The target was a DUF6894 domain-containing protein from a Hyphomicrobiaceae bacterium: MRRRYFFHVKRGQVTILDQEGVELADIREAAREAARRGWEIAAHEALNGAPAGAGKIIIDDEWCTVLELPLQDIVDDRLPKVQPR

The starting binder was a nanobody (VHH): EVKLVESGGGLVQPGGSLRLSCAASGSVFPFFMMGWYRQTPGKQRDLVADILLKDVKFYGDSVKGRFTISRDNTKNTVYLQMNSLKPEDTAVYYCYGEETPETGYWGQGTQVTVSS

Here is the predicted structure of the unmutated complex.
Amino acid sequence: MRRRYFFHVKRGQVTILDQEGVELADIREAAREAARRGWEIAAHEALNGAPAGAGKIIIDDEWCTVLELPLQDIVDDRLPKVQPR
Amino acid sequence: EVKLVESGGGLVQPGGSLRLSCAASGSVFPFFMMGWYRQTPGKQRDLVADILLKDVKFYGDSVKGRFTISRDNTKNTVYLQMNSLKPEDTAVYYCYGEETPETGYWGQGTQVTVSS
Repeated sequence: MRRRYFFHVKRGQVTILDQEGVELADIREAAREAARRGWEIAAHEALNGAPAGAGKIIIDDEWCTVLELPLQDIVDDRLPKVQPR
Repeated sequence: EVKLVESGGGLVQPGGSLRLSCAASGSVFPFFMMGWYRQTPGKQRDLVADILLKDVKFYGDSVKGRFTISRDNTKNTVYLQMNSLKPEDTAVYYCYGEETPETGYWGQGTQVTVSS
């Protein structure tokens, strides 16, 4: 059953709300979308030297929070990129 | 370049167990997601289980409680522990992985047959 999901980004005490949301098929698709958005944030912040560990993506449906993804989990478990010569 | 190689399939009696493995080569990057789909003749591939990022896991309804997915992020390897196997689990099991959200790869598939 399709539902509207909202992807809020919390960094420290600041939360940027997703007021529009996106209709997706289920929570699995919402988790993938949130992870994709977190992946882009983490990559952008790594290039700009931004803080680690103090953020998350909060996934709400129209009624409640259904999942939270810490941004640090997106970054911390990745192996260091090997830079071939 | 990037290649997914499955192993661990085979023939097993109902109630038995198998452990599938899938290793990615050609990438030193942890995959965005890795998982397993299965297909019977004449049908589309159905999600069995996947792991998103470190440990966000999803299972198909018919395998919940019987199958366990896990991954070793240090070598881009995903495992599927399949317990309490039933004849309806008979299928070709495909490894699927996304190196990035935009770049996905399929393995060649491994046959699992559950039969008396």

The site centred on a target helix carrying Arg28, Arg32 and Arg36, interspersed with small Ala31 and Ala35 and bulkier Ile27 and Trp39. Beside it lay strand residues Leu67 and Leu69, a helical stretch from Asp73 to Arg78, and a loop from Leu79 to Lys81.

Residues are numbered sequentially along each chain, without an antibody numbering scheme. All structures and binding outcomes here were predicted by computation, and none was measured.

## Variant 1: L52I

Binder Leu52, in CDR2, rested against target Ala31, Arg32 and Ala35. With isoleucine there, the variant performed on a par with the starting design in silico and was not kept. Ile52 retained Ala31 and Arg32 but lost Ala35, and binder Phe32 parted from target Trp39. Moving the side chain's branch point apparently mattered little.

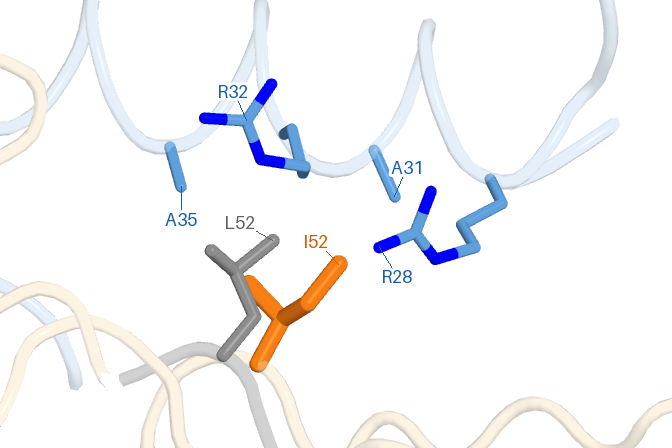
L52I beside target Arg28, Ala31, Arg32 and Ala35, with the old side chain gray, the new one orange and target residues blue. Dashes in these pictures mark polar contacts in a single prediction; only those that persist from model to model count as bonds in the text.

## Variant 2: F58D/E98D

Aspartate replaced both CDR2 Phe58, which covered target Ile27, Arg28 and Ala31, and CDR3 Glu98, which formed a salt bridge with target Arg32. The pair underperformed the working design by a wide margin in silico, and no reliable binding pose emerged. Loss of the ring, a shorter reach to the arginine, or both could have been responsible.

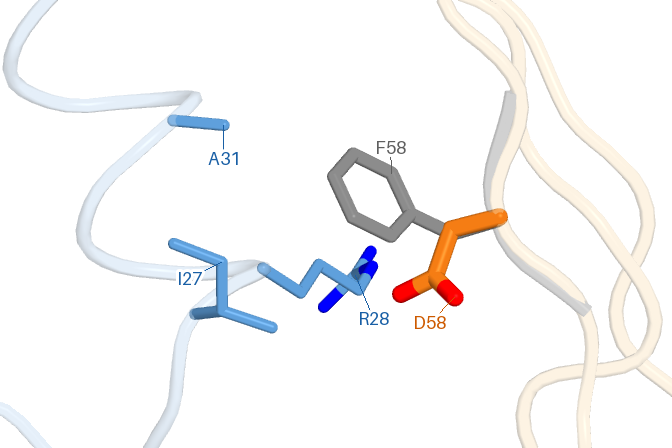
F58D laid onto the earlier design's pose, with target Ile27, Arg28 and Ala31.

## Variant 3: F32Y

This mutation added a hydroxyl to CDR1 Phe32, which touched target Ala35, Arg36 and Trp39. The computed outcome was essentially unchanged, so the working design stood. Tyr32 kept Ala35 and Trp39. Binder Met33 gained target Arg32 and binder Leu53 gained target Leu69, while Leu52 and Leu53 both left target Ala35; these shifts may have cancelled out.

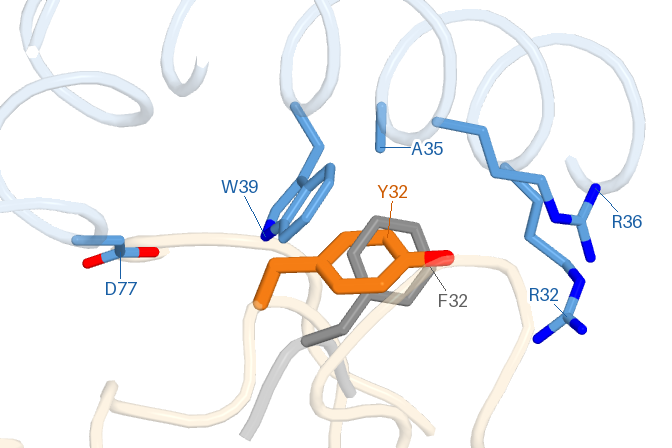
F32Y among target Arg32, Ala35, Arg36, Trp39 and Asp77.

## Variant 4: F58Y/P101T

Binder Phe58, over target Ile27, Arg28 and Ala31, became tyrosine, and CDR3 Pro101, against target Arg36 and Trp39, became threonine. In silico, this variant underperformed the working design. Its placement was too uncertain to assign contacts. The hydroxyl may have fitted poorly, or the loop may have needed proline's rigidity, but the two effects were not separated.

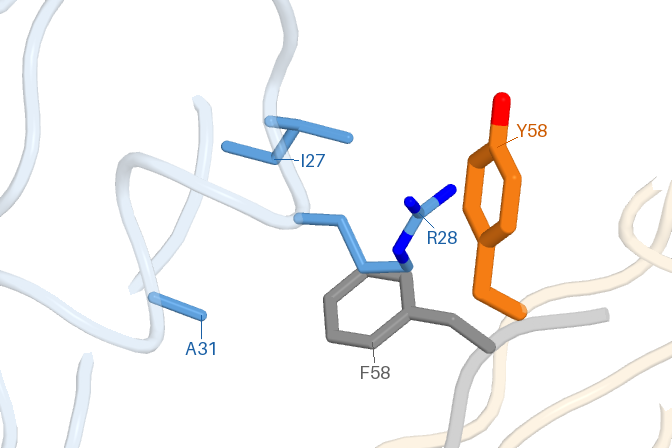
F58Y next to target Ile27, Arg28 and Ala31.

## Variant 5: L53F

CDR2 Leu53, which lay against target Ala35 and Ile74, was enlarged to phenylalanine. The result underperformed the working design in silico and gave no dependable pose. A rigid ring may have been hard to accommodate with the surrounding binder residues as they then were.

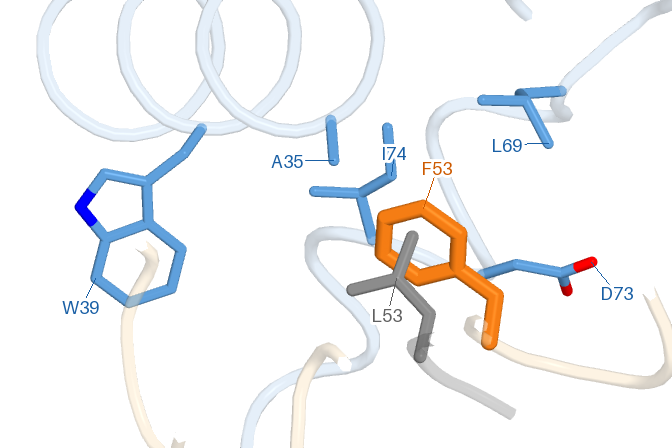
L53F with target Ala35, Trp39, Leu69, Asp73 and Ile74.

## Variant 6: L53K

The same leucine, beside target Ala35 and Ile74, was changed to lysine. This variant underperformed in silico, and its position on the target was unresolved. Although target Asp73 and Asp77 were nearby, a charged group probably suited the nonpolar patch poorly.

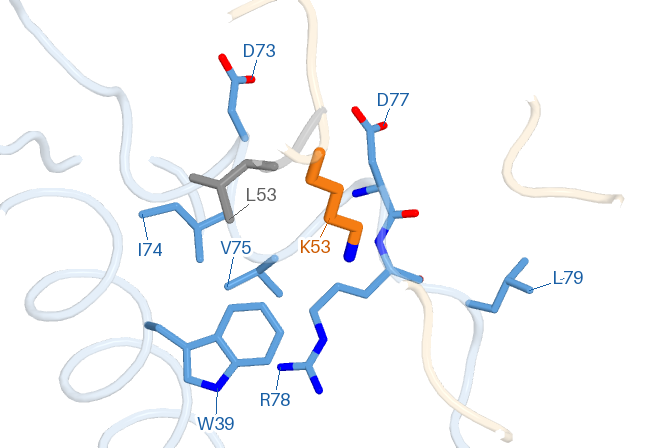
L53K superimposed on the earlier design's pose, near target Trp39, Asp73, Ile74 and Asp77.

## Variant 7: E98F

Phenylalanine took the place of binder Glu98, the salt-bridge partner of target Arg32. The variant heavily underperformed the working design in silico, with no credible complex predicted. Aromatic rings can stack against arginine, but here a ring seemed a poor substitute for an opposite charge.

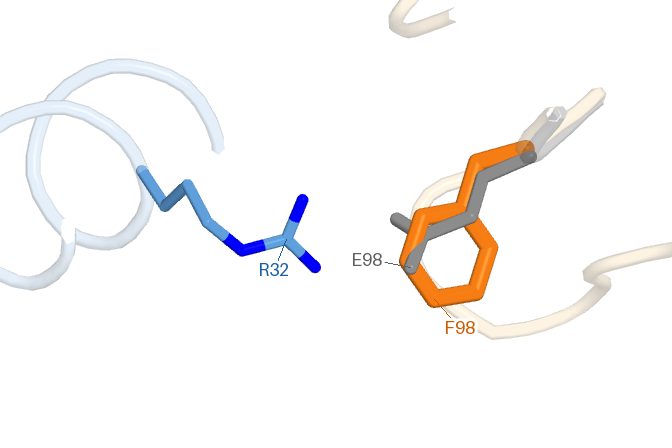
E98F laid onto the earlier design's pose, beside target Arg32.

## Variant 8: F32Y/L53F

Two earlier mutations were combined, at binder Phe32 (on target Ala35, Arg36 and Trp39) and binder Leu53 (on target Ala35 and Ile74). Together they outperformed the starting design in silico, and this variant became the working design.

Tyr32 hydrogen-bonded to target Arg32 and lay against it, Ala35 and Trp39. Phe53 spread across target Ala31, Ala35, Leu69 and Ile74. Binder Val56 also reached target Leu67, while binder Leu52 lost target Ala35. Alone, F32Y had been neutral and L53F harmful, so the gain depended on the pairing. Tyrosine had already brought position 53 into contact with Leu69, and may have positioned CDR2 so that the larger ring could fill this hydrophobic patch.

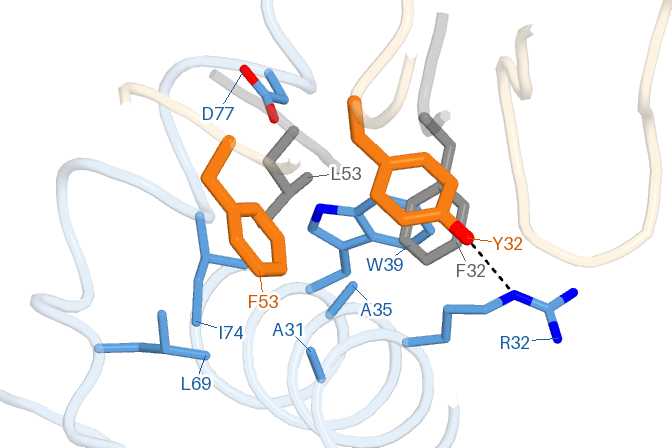
F32Y/L53F with target Ala31, Arg32, Ala35, Trp39, Leu69 and Ile74.

## Variant 9: E98W

Binder Glu98, still paired with target Arg32, was mutated to tryptophan. In silico the variant underperformed the new working design severely and could not be placed with confidence. As with phenylalanine, the likely cause was the exchange of a salt bridge for uncharged bulk.

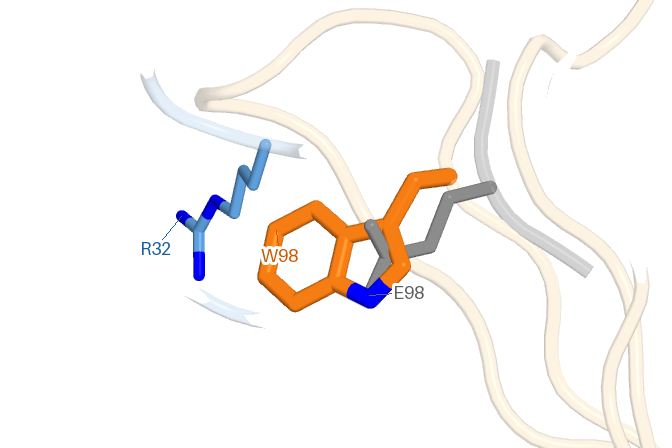
E98W and target Arg32.

## Variant 10: M33L

CDR1 Met33, which only grazed target Arg28 and Arg32, became leucine. The mutation outperformed the working design in silico and was carried forward. Leu33 settled against Arg32, although binder Leu47 lost target Arg28 and binder Phe53 lost target Ala31. The less flexible leucine may have offered firmer support to the arginine that binder Glu98 engaged.

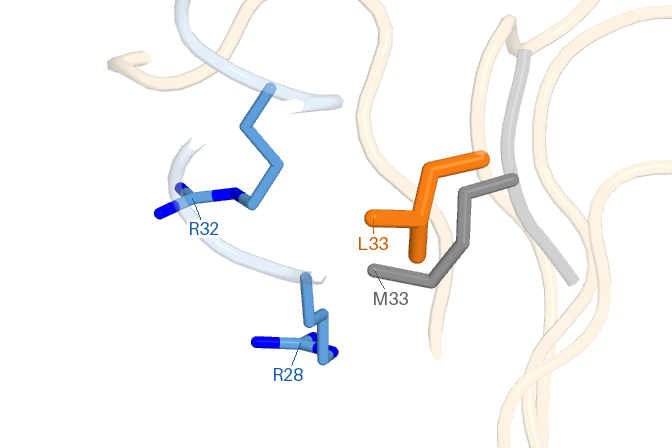
M33L beside target Arg28 and Arg32.

## Variant 11: S27E/K54R

CDR1 Ser27, with no consistent target partner, became glutamate, and CDR2 Lys54, which leaned on target Asp73, became arginine. The double mutant underperformed in silico. Glu27 found no partner either, and Arg54 merely brushed Asp73. Binder Phe29 lost target Arg78 and Leu79, and the salt bridge from binder Lys75 to target Asp77 disappeared. This edge of the interface seemed to loosen, though neither mutation could be singled out.

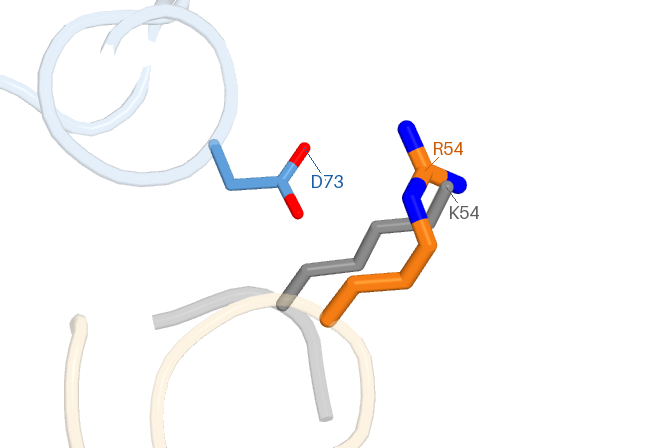
K54R next to target Asp73.

## Variant 12: V28D

Aspartate was introduced at CDR1 Val28, which made only glancing contact with target Pro80 and Lys81. The variant underperformed the working design sharply in silico. Asp28 formed no salt bridge with Lys81 and hardly reached it. Binder Tyr32 lost target Trp39, binder Lys75 lost target Asp77, and binder Pro101 gained target Ala35 but gave up a backbone hydrogen bond to target Arg32. Valine may have helped shape CDR1 in a way that a charged residue could not.

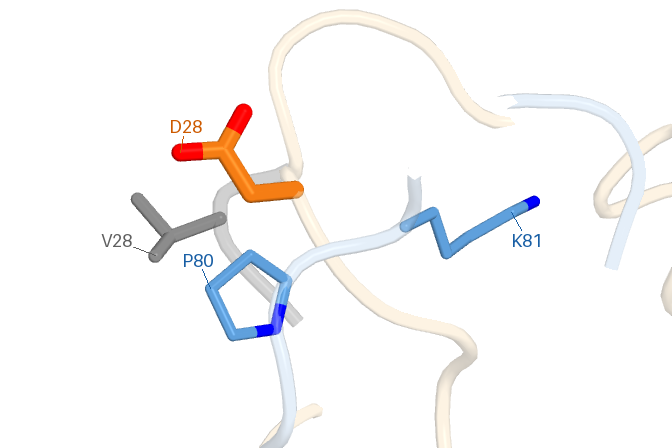
V28D near target Pro80 and Lys81.

## Variant 13: L52M/E98T

Binder Leu52, now touching only target Ala31, became methionine, while Glu98, bridged to target Arg32, became threonine. This combination greatly underperformed in silico. Met52 contacted Ala31 and Arg32, but Thr98 had no lasting partner. Binder Phe29 and Phe53 gained packing, whereas binder Tyr32, Lys54 and Lys75 lost target Trp39, Asp73 and Asp77, respectively. Given the other results at position 98, the missing glutamate was the likelier cause, although methionine was not tested alone.

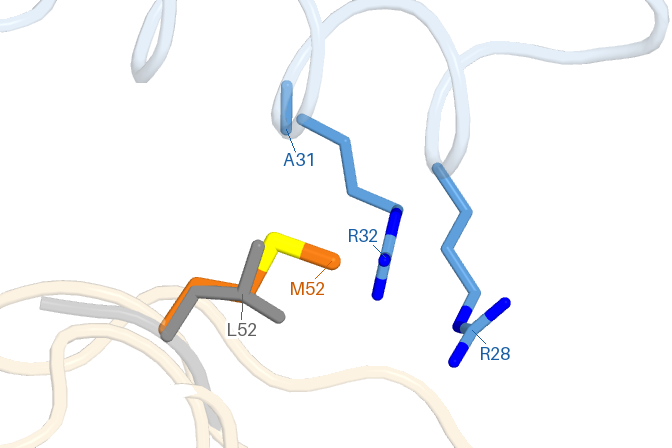
L52M with target Arg28, Ala31 and Arg32.

## Variant 14: L52F

Binder Leu52, on target Ala31, was next replaced with phenylalanine. In silico this outperformed the working design, and the mutation was adopted. Phe52 kept Ala31 and extended to target Arg28, which binder Leu47 also regained. Binder Phe58 let go of Ala31, and target Arg32 lost its packing with binder Leu33 and its hydrogen bond to the Pro101 backbone. A flat ring over the small alanine and alongside the arginine plausibly outweighed those losses.

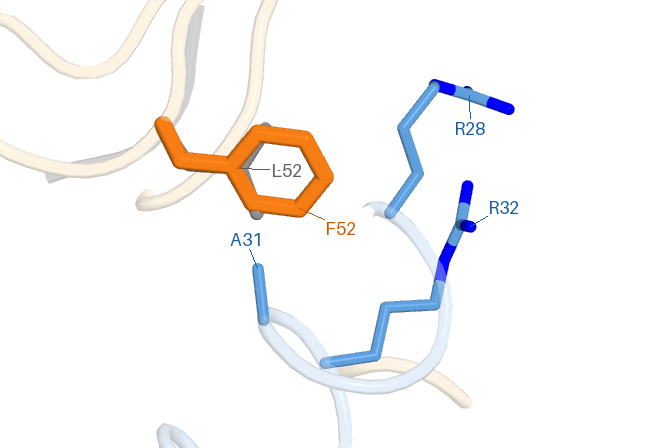
L52F with target Arg28, Ala31 and Arg32.

## Variant 15: V28I

By now binder Val28 shared a backbone-to-backbone hydrogen bond with target Lys81. Changing it to isoleucine left the variant level with the working design in silico, so valine stayed. Ile28 only skimmed target Pro80, Lys81 and Gln83. A similar branched, nonpolar side chain seemed sufficient, even without that hydrogen bond.

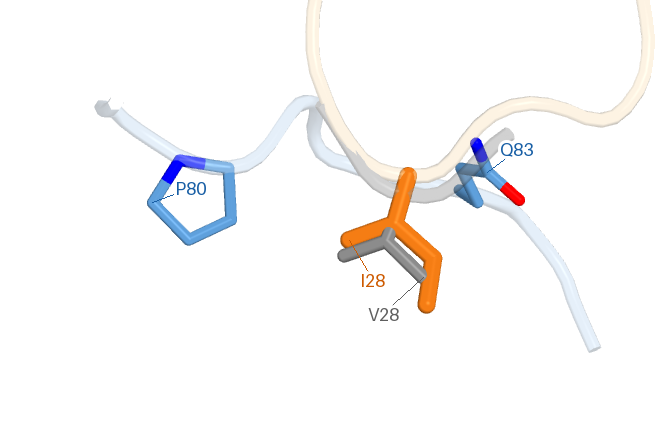
V28I near target Pro80 and Gln83.

## Variant 16: F58L

Binder Phe58, lying on target Ile27 and Arg28, was reduced to leucine. The variant underperformed the working design by a large margin in silico. Leu58 still touched both residues, and only the contact between binder Leu47 and target Arg28 vanished. The contacts did not explain so large a drop, though the ring's broad face may have mattered.

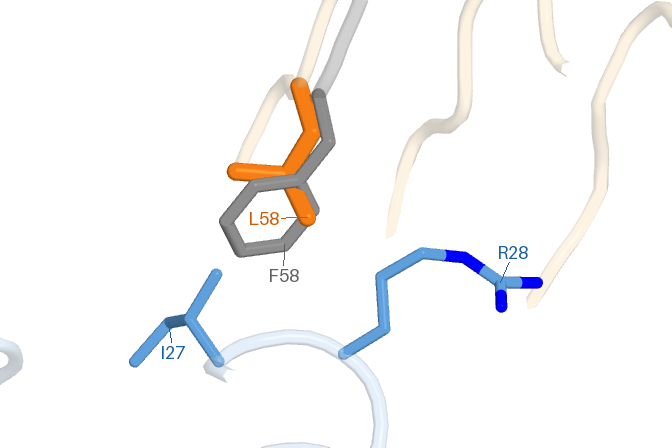
F58L beside target Ile27 and Arg28.

## Variant 17: V28I/P30R

Isoleucine again replaced Val28, the backbone partner of target Lys81, and arginine replaced CDR1 Pro30, which sat against target Asp77. The pair roughly matched the working design in silico and was not retained. Ile28 had no persistent contact, and Arg30 lay against target Asp76 without a salt bridge, which may be why the added charge brought no benefit.

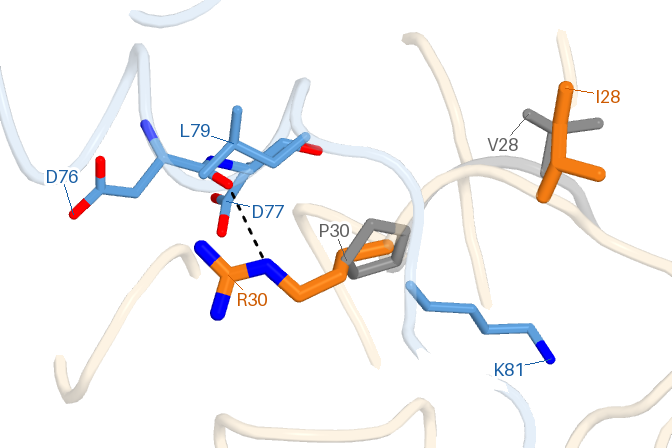
V28I/P30R with target Asp76, Asp77, Leu79 and Lys81.

## Variant 18: P30R

Here binder Pro30, on target Asp77, was the only residue changed. Arginine made no appreciable difference in silico, and proline remained. Arg30 formed a backbone hydrogen bond with target Arg78, again without pairing with the nearby aspartates. The position appeared to tolerate either residue.

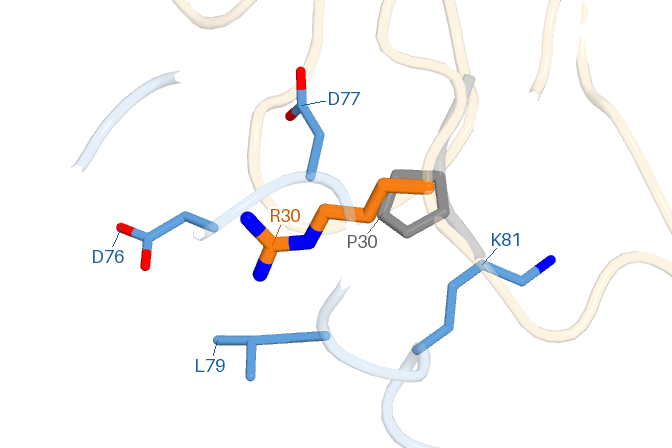
P30R with target Asp76, Asp77, Leu79 and Lys81.

## Variant 19: F52Y

Binder Phe52, against target Arg28 and Ala31, was converted to tyrosine. In silico the variant was comparable to the working design, which was left unchanged. Tyr52 preserved both contacts and added a hydrogen bond to target Arg32. The ring probably supplied the benefit at this position, with the new bond perhaps only repaying the cost of taking a hydroxyl out of water.

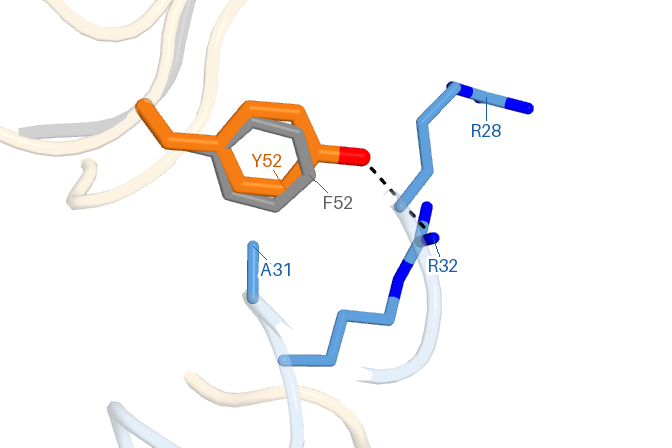
F52Y with target Arg28, Ala31 and Arg32.

## The resulting design

The best design carried F32Y/M33L/L52F/L53F and far outperformed the starting nanobody in silico, with a confidently predicted interface.

Its sequence was: EVKLVESGGGLVQPGGSLRLSCAASGSVFPFYLMGWYRQTPGKQRDLVADIFFKDVKFYGDSVKGRFTISRDNTKNTVYLQMNSLKPEDTAVYYCYGEETPETGYWGQGTQVTVSS

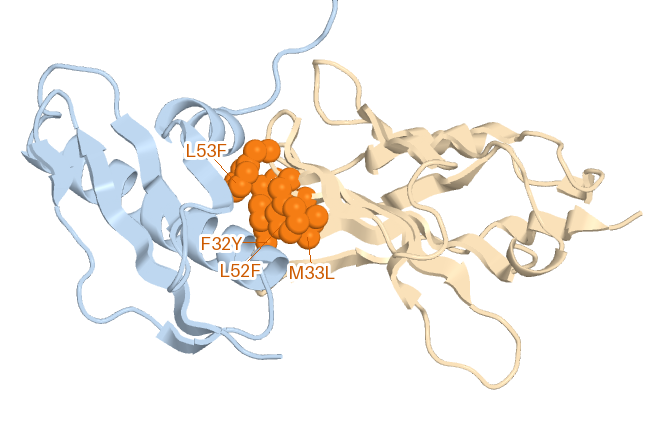
The whole final complex, with the target pale blue, the binder pale orange and side chains that differ from the start as orange spheres.

The predictions favored a binder that met the target's helical arginines with acids: binder Asp50 with Arg28, Glu98 with Arg32, and Glu102 with Arg36. Of these acids only Glu98 was varied, and every variant lacking it fared far worse. Binder Tyr37 and Leu47 added support at target Arg28, while Pro101 covered target Arg32, Arg36 and Trp39.

Around those charges, the predictions favored aromatic side chains: phenylalanine or tyrosine at binder position 52 over target Arg28 and Ala31, phenylalanine at 58 over Ile27 and Arg28, and phenylalanine at 53 against Ala35, Leu69 and Ile74, provided binder Tyr32 accompanied it. Leucine was preferred to methionine at 33. At the CDR1 edge, valine or isoleucine suited position 28, and proline or arginine suited 30.

The computed results argued against replacing binder Glu98, shrinking Phe58 to leucine, or placing lysine at 53 or aspartate at 28. Adding a charge near an opposite one on the target never improved a design here. The predicted gains came from keeping the existing salt bridges and fitting aromatic and nonpolar side chains around them.